Side-Chain Choices in a Minibinder for the N-Acyltransferase YncA

The binder covers a patch of the N-acyltransferase YncA from Rosistilla that consists mainly of one helix and the loops around it. The helix mixes nonpolar side chains with glutamines, while the loops offer further nonpolar groups, charged side chains and exposed backbone.

The target sequence is: MLIRDAVQSDLDAIFEILNHEILTGVNTFKLDPLSPAQQQAWWQLHTADAFPVLAAEDPAAALMGWASLSPWSLTAGGYHRTSEVSVWIGEPFRGQGVGKALFAALIDRAHRIGHRVLLSKVEASNQASLALHHRFGFRDVGIMHGVGDKFDRELDVAILELDLRQSN

The starting design, an 80-residue minibinder that lays two helices across this patch, is: SDNEDNLTLEEHSERVKLQTRHFKKAVNLFKEVFKEATEANGGSVDFTKQQADDLLFILEVVIHQASRLARAIRKNAEAQ

In silico complex, binder last:
């Protein structure tokens, strides 16, 4: 398994993984897939110098999963050292340590970039994701109750934080 | 202090150049999608819902890159 920076030619595979969750799962509250134009804009939002996208590649060069840092706020400049973590594993590749490898690489990259705090939103019943976050030192901030609606279900969101200054 | 506060003037200058490139790429994407949408509409800006959603999504990215560029310019000026 190789962890590398994503490139633009990875976008189809990135959104294939994300769109599966959009349409079938509760680990994102997006309801509709992004259009091709929106995918290009999403790619341009994720600049390598501040908001990288990392890819996990198998020996056959299949994309196993991806992770990103995203701006916490698009416009409020006071958040420039705060980013949101997303980690997504393709269903066939779950349970193989891909999430752990992506998470470790992303946090190391966040240190090198100079981010101060990483935030994460996790659907509150996703025990595997919560355990992964705790393994890497994220602390619970709280639970937002009933903030999500999907598949006629009310969904809760756990907010977690990692203060990167404490790891140095 | 943090990494931004410890940058040299040259490092601030490189950040301005980098953020300018990011901003220009986002603006160019907006221009291309806007052109495609108006051409599809016979020159009209009466966009369909999907065309409008695409343009609004791109515009948010343009605004974000503008905000980061503005910060880079300001920090460079302060470092001089």
């Amino acid at each position: 398994m190789l962890i590398r920076d994503a490139v633009q030619s990875d976008l189809d595979a990135i959104f294939e993984i994300l769109n599966h969750e959009i349409l079938t799962g509760v680990n994102t509250f997006k309801l509709d897939p992004l259009s091709p134009a929106q995918q290009q804009a999403w790619w341009q939002l994720h600049t390598a110098d501040a908001f990288p996208v990392l890819a996990a590649e198998d020996p056959a060069a299949a994309l196993m999963g991806w992770a990103s840092l995203s701006p916490w706020s698009l416009t409020a400049g006071g958040y420039h050292r705060t980013s949101e973590v997303s980690v997504w594993i393709g269903e066939p590749f779950r349970g193989q340590g891909v999430g752990k490898a992506l998470f470790a690489a992303l946090i190391d990259r966040a240190h090198r970039i100079g981010h101060r705090v990483l935030l994460s939103k996790v659907e509150a019943s996703n025990q595997a994701s919560l355990a992964l976050h705790h393994r890497f030192g994220f602390r619970d901030v709280g639970i937002m109750h009933g903030v999500g609606d999907k598949f006629d279900r009310e969904l809760d969101v756990a907010i977690l934080e990692l203060d990167l200054r404490q790891s140095n | 202090s943090d990494n931004e506060d410890n940058l040299t003037l040259e490092e601030h200058s490189e950040r301005v150049k980098l953020q300018t490139r990011h901003f220009k790429k986002a603006v160019n994407l907006f221009k291309e999608v806007f052109k495609e949408a108006t051409e599809a509409n016979g020159g009209s800006v009466d966009f369909t819902k999907q065309q409008a959603d695409d343009l609004l999504f791109i515009l948010e990215v343009v605004i974000h890159q503008a905000s980061r560029l503005a910060r880079a310019i300001r920090k460079n000026a302060e470092a001089q």

All structures and binding outcomes described here are computational predictions, not measured results. Each trial mutates the current lead, meaning the best design so far, and is judged against it.

The first trial is Leu29Glu, in the binder's first helix. According to the model, it probably impairs recognition of the target severely. Leucine rests against Gln40, Ala41 and Gln44 of the target helix, whereas glutamate keeps only Gln40. The backbone hydrogen bond from binder Ala26 to target Gln44 also disappears. A charged group is likely a poor replacement for nonpolar cover over Ala41, and leucine stays.

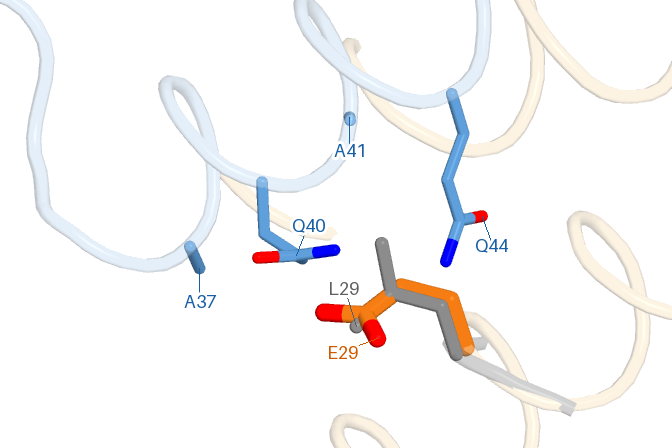
Leu29Glu, with the old side chain in gray, the new one in orange, and target Ala37, Gln40, Ala41 and Gln44 in blue. These views use one predicted model apiece and draw its polar contacts as dashes; the discussion ignores those that don't recur across predictions.

Bearing Arg71Leu in its second helix, the binder is predicted to hold the target less strongly. Arginine both lies against target His80 and forms a hydrogen bond with it. Leucine preserves the packing but has no polar group to make the bond. That loss may explain the result, although contacts between the binder's N-terminal loop and target Arg81 also rearrange. Arginine is retained.

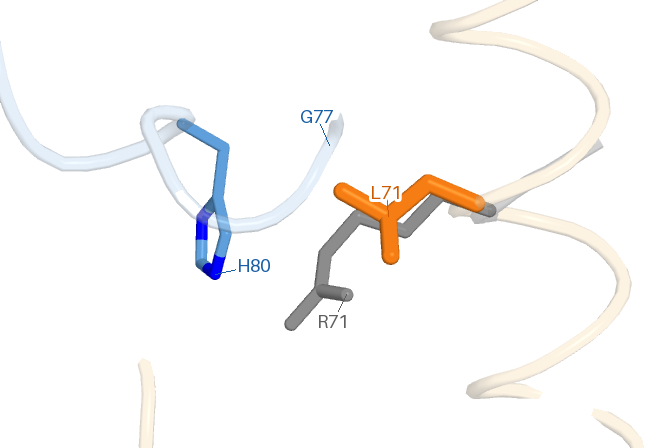
Arg71Leu beside target Gly77 and His80.

When Val61Ala is set against the current lead, the computed advantage in binding goes to the lead by a wide margin. From the second helix, valine meets target Ala41, Gln44 and Leu45, but alanine only grazes Ala41 and Leu45. Binder Asp2 also loses its hold on target Arg81. Removing two methyl groups probably leaves a gap in the middle of the interface, and the mutation is dropped.

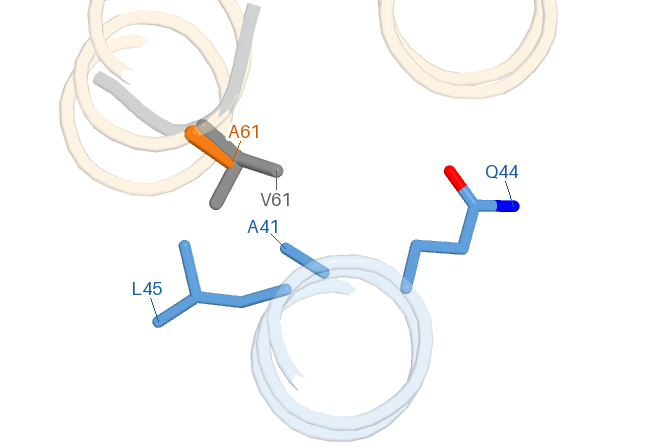
Val61Ala facing target Ala41, Gln44 and Leu45.

Asp2His, in the N-terminal loop, leaves the design about as good a binder in the model. Aspartate lies against target Arg81 and forms a salt bridge with it, while histidine gives up both interactions and merely brushes target Ile113. The salt bridge therefore seems to contribute little, as is common for ion pairs exposed to water. The current lead is unchanged.

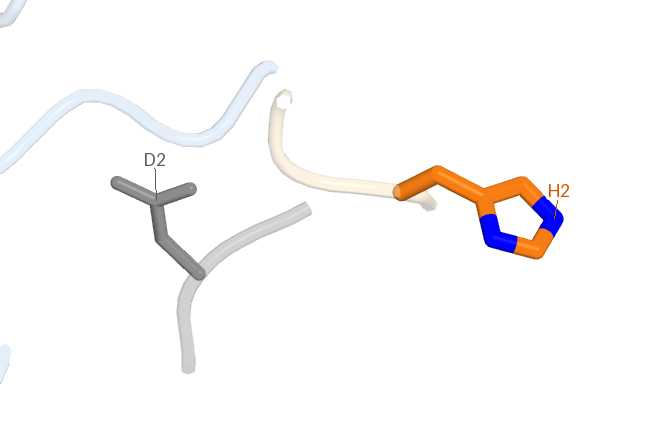
Asp2His, with the old binder laid onto the new pose and no target residue near enough to be drawn.

The variant Asp2Leu has a higher predicted affinity than the current lead. Leucine also forfeits the salt bridge, but it stays against target Arg81 and reaches Ile113, Gly114 and His115, with a hydrogen bond joining its backbone to that of Ile113. Binder Asn3 gains contact with target Arg81, and binder Phe57 with target Trp42. A nonpolar side chain apparently seats the loop as neither aspartate nor histidine does. This variant becomes the current lead.

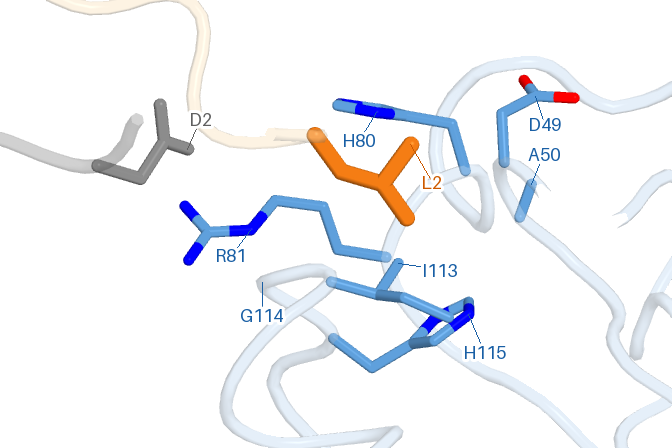
Asp2Leu near target Arg81, Ile113, Gly114 and His115, with the old binder laid onto the new pose.

Incorporating His22Leu into the first helix is expected to reduce affinity. Both side chains touch target Thr47, but only histidine can form a hydrogen bond with target Asp49. Binder Arg68 picks up polar contacts with these same target residues, while binder Val61 loses contact with target Gln44. The acidic target loop seems to prefer a polar partner at binder position 22, so histidine remains.

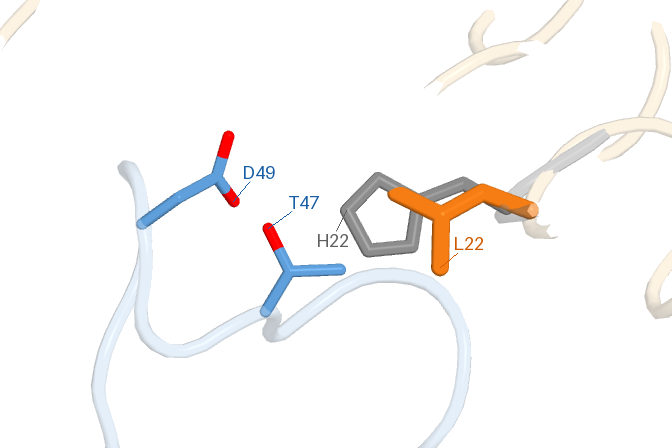
His22Leu next to target Thr47 and Asp49.

By the model's estimate, Phe57Gln in the second helix probably impairs recognition of the target. The phenylalanine ring spans target Leu34, Gln38, Ala41 and Trp42, whereas glutamine reaches only Gln38. A slim, polar side chain presumably cannot replace a broad aromatic face on this largely nonpolar surface. The lead keeps phenylalanine.

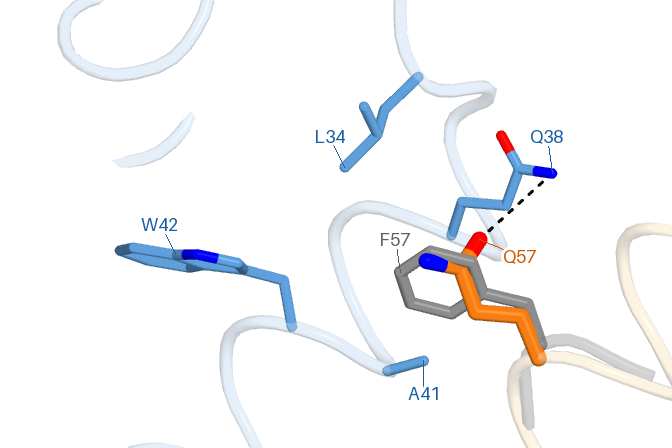
Phe57Gln among target Leu34, Gln38, Ala41 and Trp42.

With the Asp54His mutation, the binder is predicted to bind far less strongly. Aspartate, on the second helix, forms hydrogen bonds with target Ser35 and Gln38 and sits against Ala37. The model cannot place the histidine variant reliably, so its contacts are unknown. One plausible reading is that a compact carboxylate suits the start of the target helix, where negative charge is generally favorable, and a bulkier ring does not. Aspartate stays.

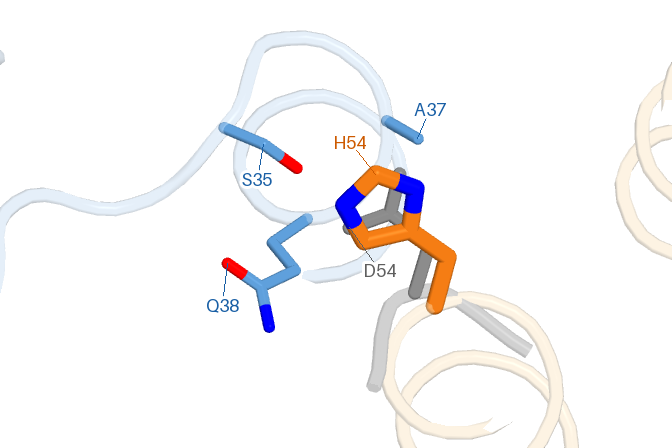
Asp54His with target Ser35, Ala37 and Gln38.

Between Gln65His and the current lead, the modelled advantage in binding goes to the variant. At this second-helix position, glutamine and histidine both form a hydrogen bond to the backbone of target Gln44. Elsewhere, binder Lys25 loses its backbone hydrogen bond with that residue, and binder Phe57 parts from target Trp42. The contacts do not explain the gain. His65 joins Leu2 in the current lead.

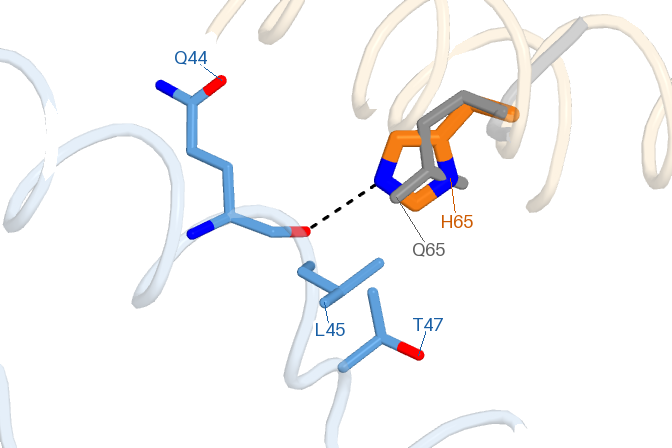
Gln65His alongside target Gln44, Leu45 and Thr47.

Glu4Asp leaves a binder of roughly equal predicted strength. Glutamate in the N-terminal loop only skims target His80, and the shorter aspartate makes no lasting contact. With the charge conserved and so little interaction to lose, the change appears immaterial, and it is not carried forward.

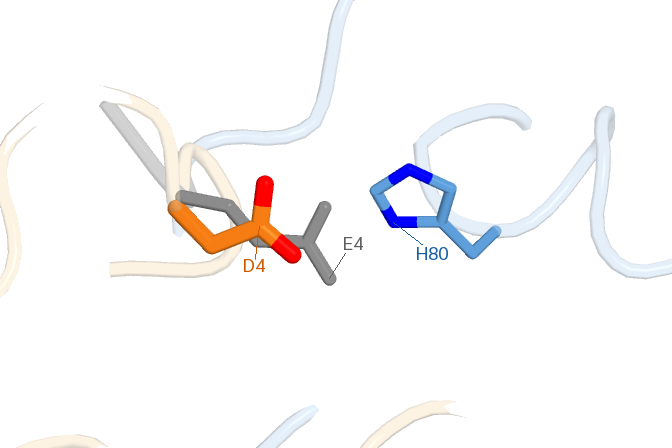
Glu4Asp near target His80.

The variant combining Asn3Tyr, Glu4Met and Leu29Ile has a lower computed affinity than the current lead. Tyrosine keeps the asparagine's contact with target Arg81 and adds packing and a hydrogen bond at target Gly114, while methionine exchanges a faint contact with target His80 for one with Arg81. Meanwhile, binder Leu2 loses target Arg81, His115 and its backbone bond to Ile113, and isoleucine at position 29 misses target Ala41. Either the displaced Leu2 or the altered helix packing could be responsible, and none of the mutations is kept.

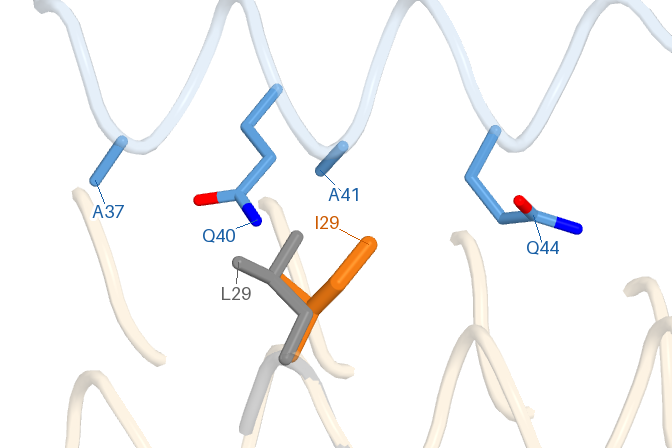
Leu29Ile opposite target Ala37, Gln40, Ala41 and Gln44.

Incorporating Leu2Asp, Glu4Asp and His64Phe together is predicted to reduce affinity. Aspartate at position 2 holds none of the leucine's contacts, although binder Asp4 now forms a salt bridge with target Arg81. In the second helix, phenylalanine keeps the histidine's packing but loses its hydrogen bond to the backbone of target Leu74. The earlier gain from Asp2Leu makes the removal of leucine a likely cause, though this trial alone cannot establish that. The current lead stands.

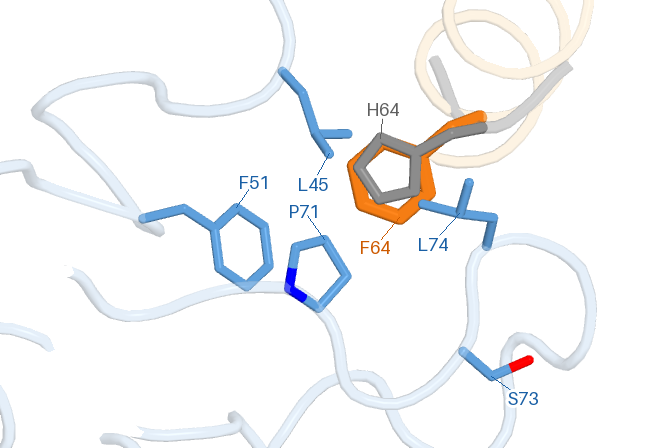
His64Phe, as part of the combined variant, with target Leu45, Phe51, Pro71 and Leu74.

On its own, His64Phe probably leaves recognition of the target intact, according to the model. Either ring fits against target Leu45, Phe51, Pro71 and Leu74. The hydrogen bond to Leu74 is lost, as is one from binder Ser67 to the backbone of target Thr75, but burying a more hydrophobic ring may compensate. This result points to the loop mutations as the source of the preceding decline. With no clear gain, histidine is retained.

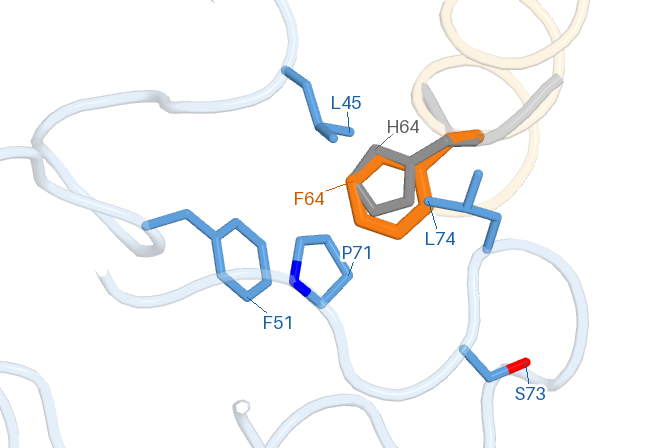
His64Phe alone, surrounded by target Leu45, Phe51, Pro71, Ser73 and Leu74.

Bearing Ala26Pro, Glu39Lys and Glu60Gln, the binder is expected to bind more strongly. In the first helix, proline lacks the alanine's backbone hydrogen bond to target Gln44 and touches it only lightly, and position 39 makes no steady contact with either side chain. In the second helix, glutamine settles against target Leu74, which glutamate hardly reaches. Binder Phe57 also regains target Trp42, while binder Asn3 leaves target Arg81. Removing a charge beside a leucine may help, but no single mutation can be credited. All three enter the current lead.

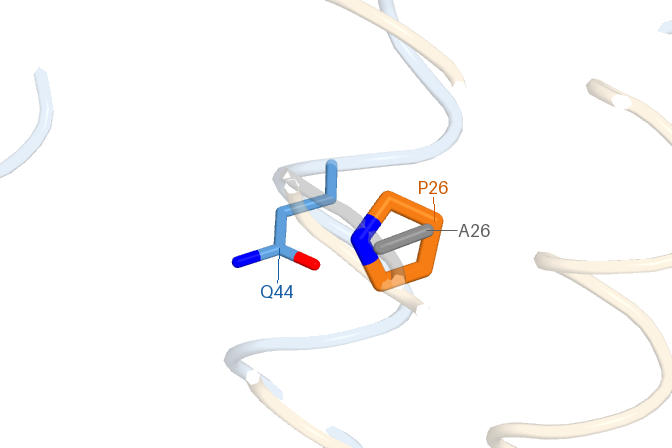
Ala26Pro beside target Gln44.

In a comparison of Leu29Ala with the current lead, predicted binding favors the lead. Alanine gives up target Gln40 and Ala41 and scarcely reaches Gln44. Since it introduces no charge, the decline suggests that size and shape matter here. Glutamate, isoleucine and alanine all miss the contact with target Ala41 that leucine makes, and leucine again stays.

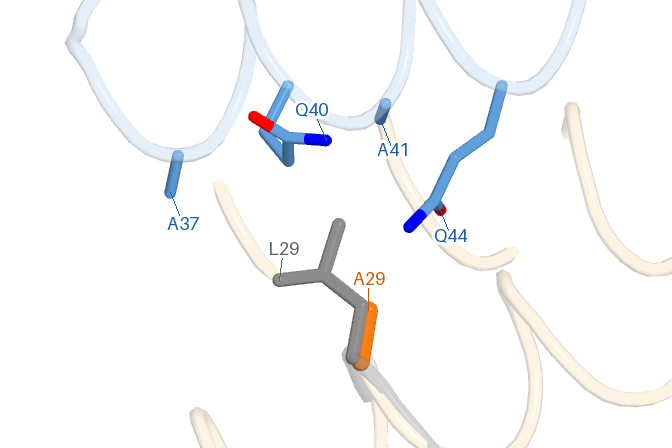
Leu29Ala across from target Ala37, Gln40, Ala41 and Gln44.

Together, His22Gln, Val33Phe and Gln60Phe leave the design a weaker binder in the model. Glutamine at position 22 preserves the histidine's contacts with target Thr47 and Asp49, and binder Arg68 gains a salt bridge to that aspartate. In the first helix, Phe33 rests on target Ala37, which valine only brushes, but Phe60 loses most of the glutamine's contact with target Leu74. That loss may contribute, although the contacts do not single out a cause. The mutations are discarded.

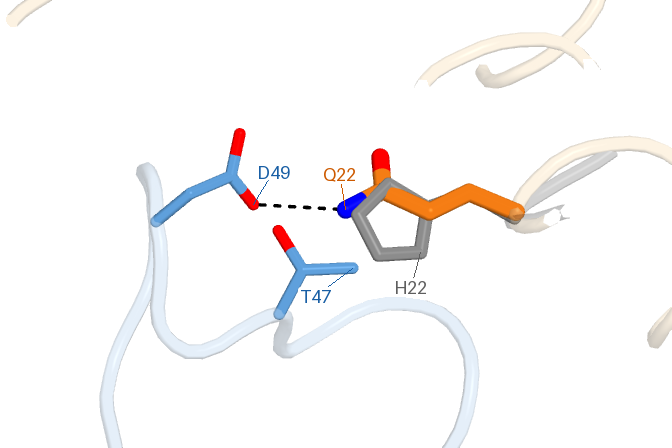
His22Gln with target Thr47 and Asp49.

The best design overall carries Asp2Leu, Ala26Pro, Glu39Lys, Glu60Gln and Gln65His. Its predicted binding is far better than that of the starting design, and its interface is modelled with confidence.

Its sequence is: SLNEDNLTLEEHSERVKLQTRHFKKPVNLFKEVFKEATKANGGSVDFTKQQADDLLFILQVVIHHASRLARAIRKNAEAQ

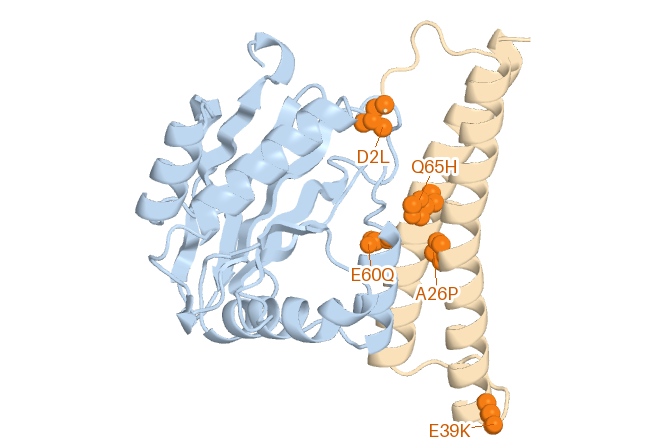
The final complex, with the target in pale blue, the binder in pale orange, and side chains that differ from the start as orange spheres.

For this target, the predictions favor close nonpolar packing around target Ala41, supplied by binder Leu29, Phe57 and Val61. They accept either histidine or phenylalanine at binder position 64, against target Leu45, Phe51, Pro71 and Leu74. At binder position 2, they prefer a leucine seated by target Arg81 and Ile113 to a salt bridge.

Around this packing, the predictions favor polar partners: binder Asp54 for target Ser35 and Gln38, binder His22 for target Asp49, binder His65 for the backbone of target Gln44, and binder Arg71 for target His80. The binder's Pro26, Lys39 and Gln60 are supported only as a group. The binder changes most strongly disfavored are glutamate at position 29, alanine at 61 and histidine at 54. Shrinking Leu29, exchanging the ring at 57 for glutamine, or putting leucine in place of the hydrogen-bonding side chains at 22 and 71 is also predicted to cost affinity.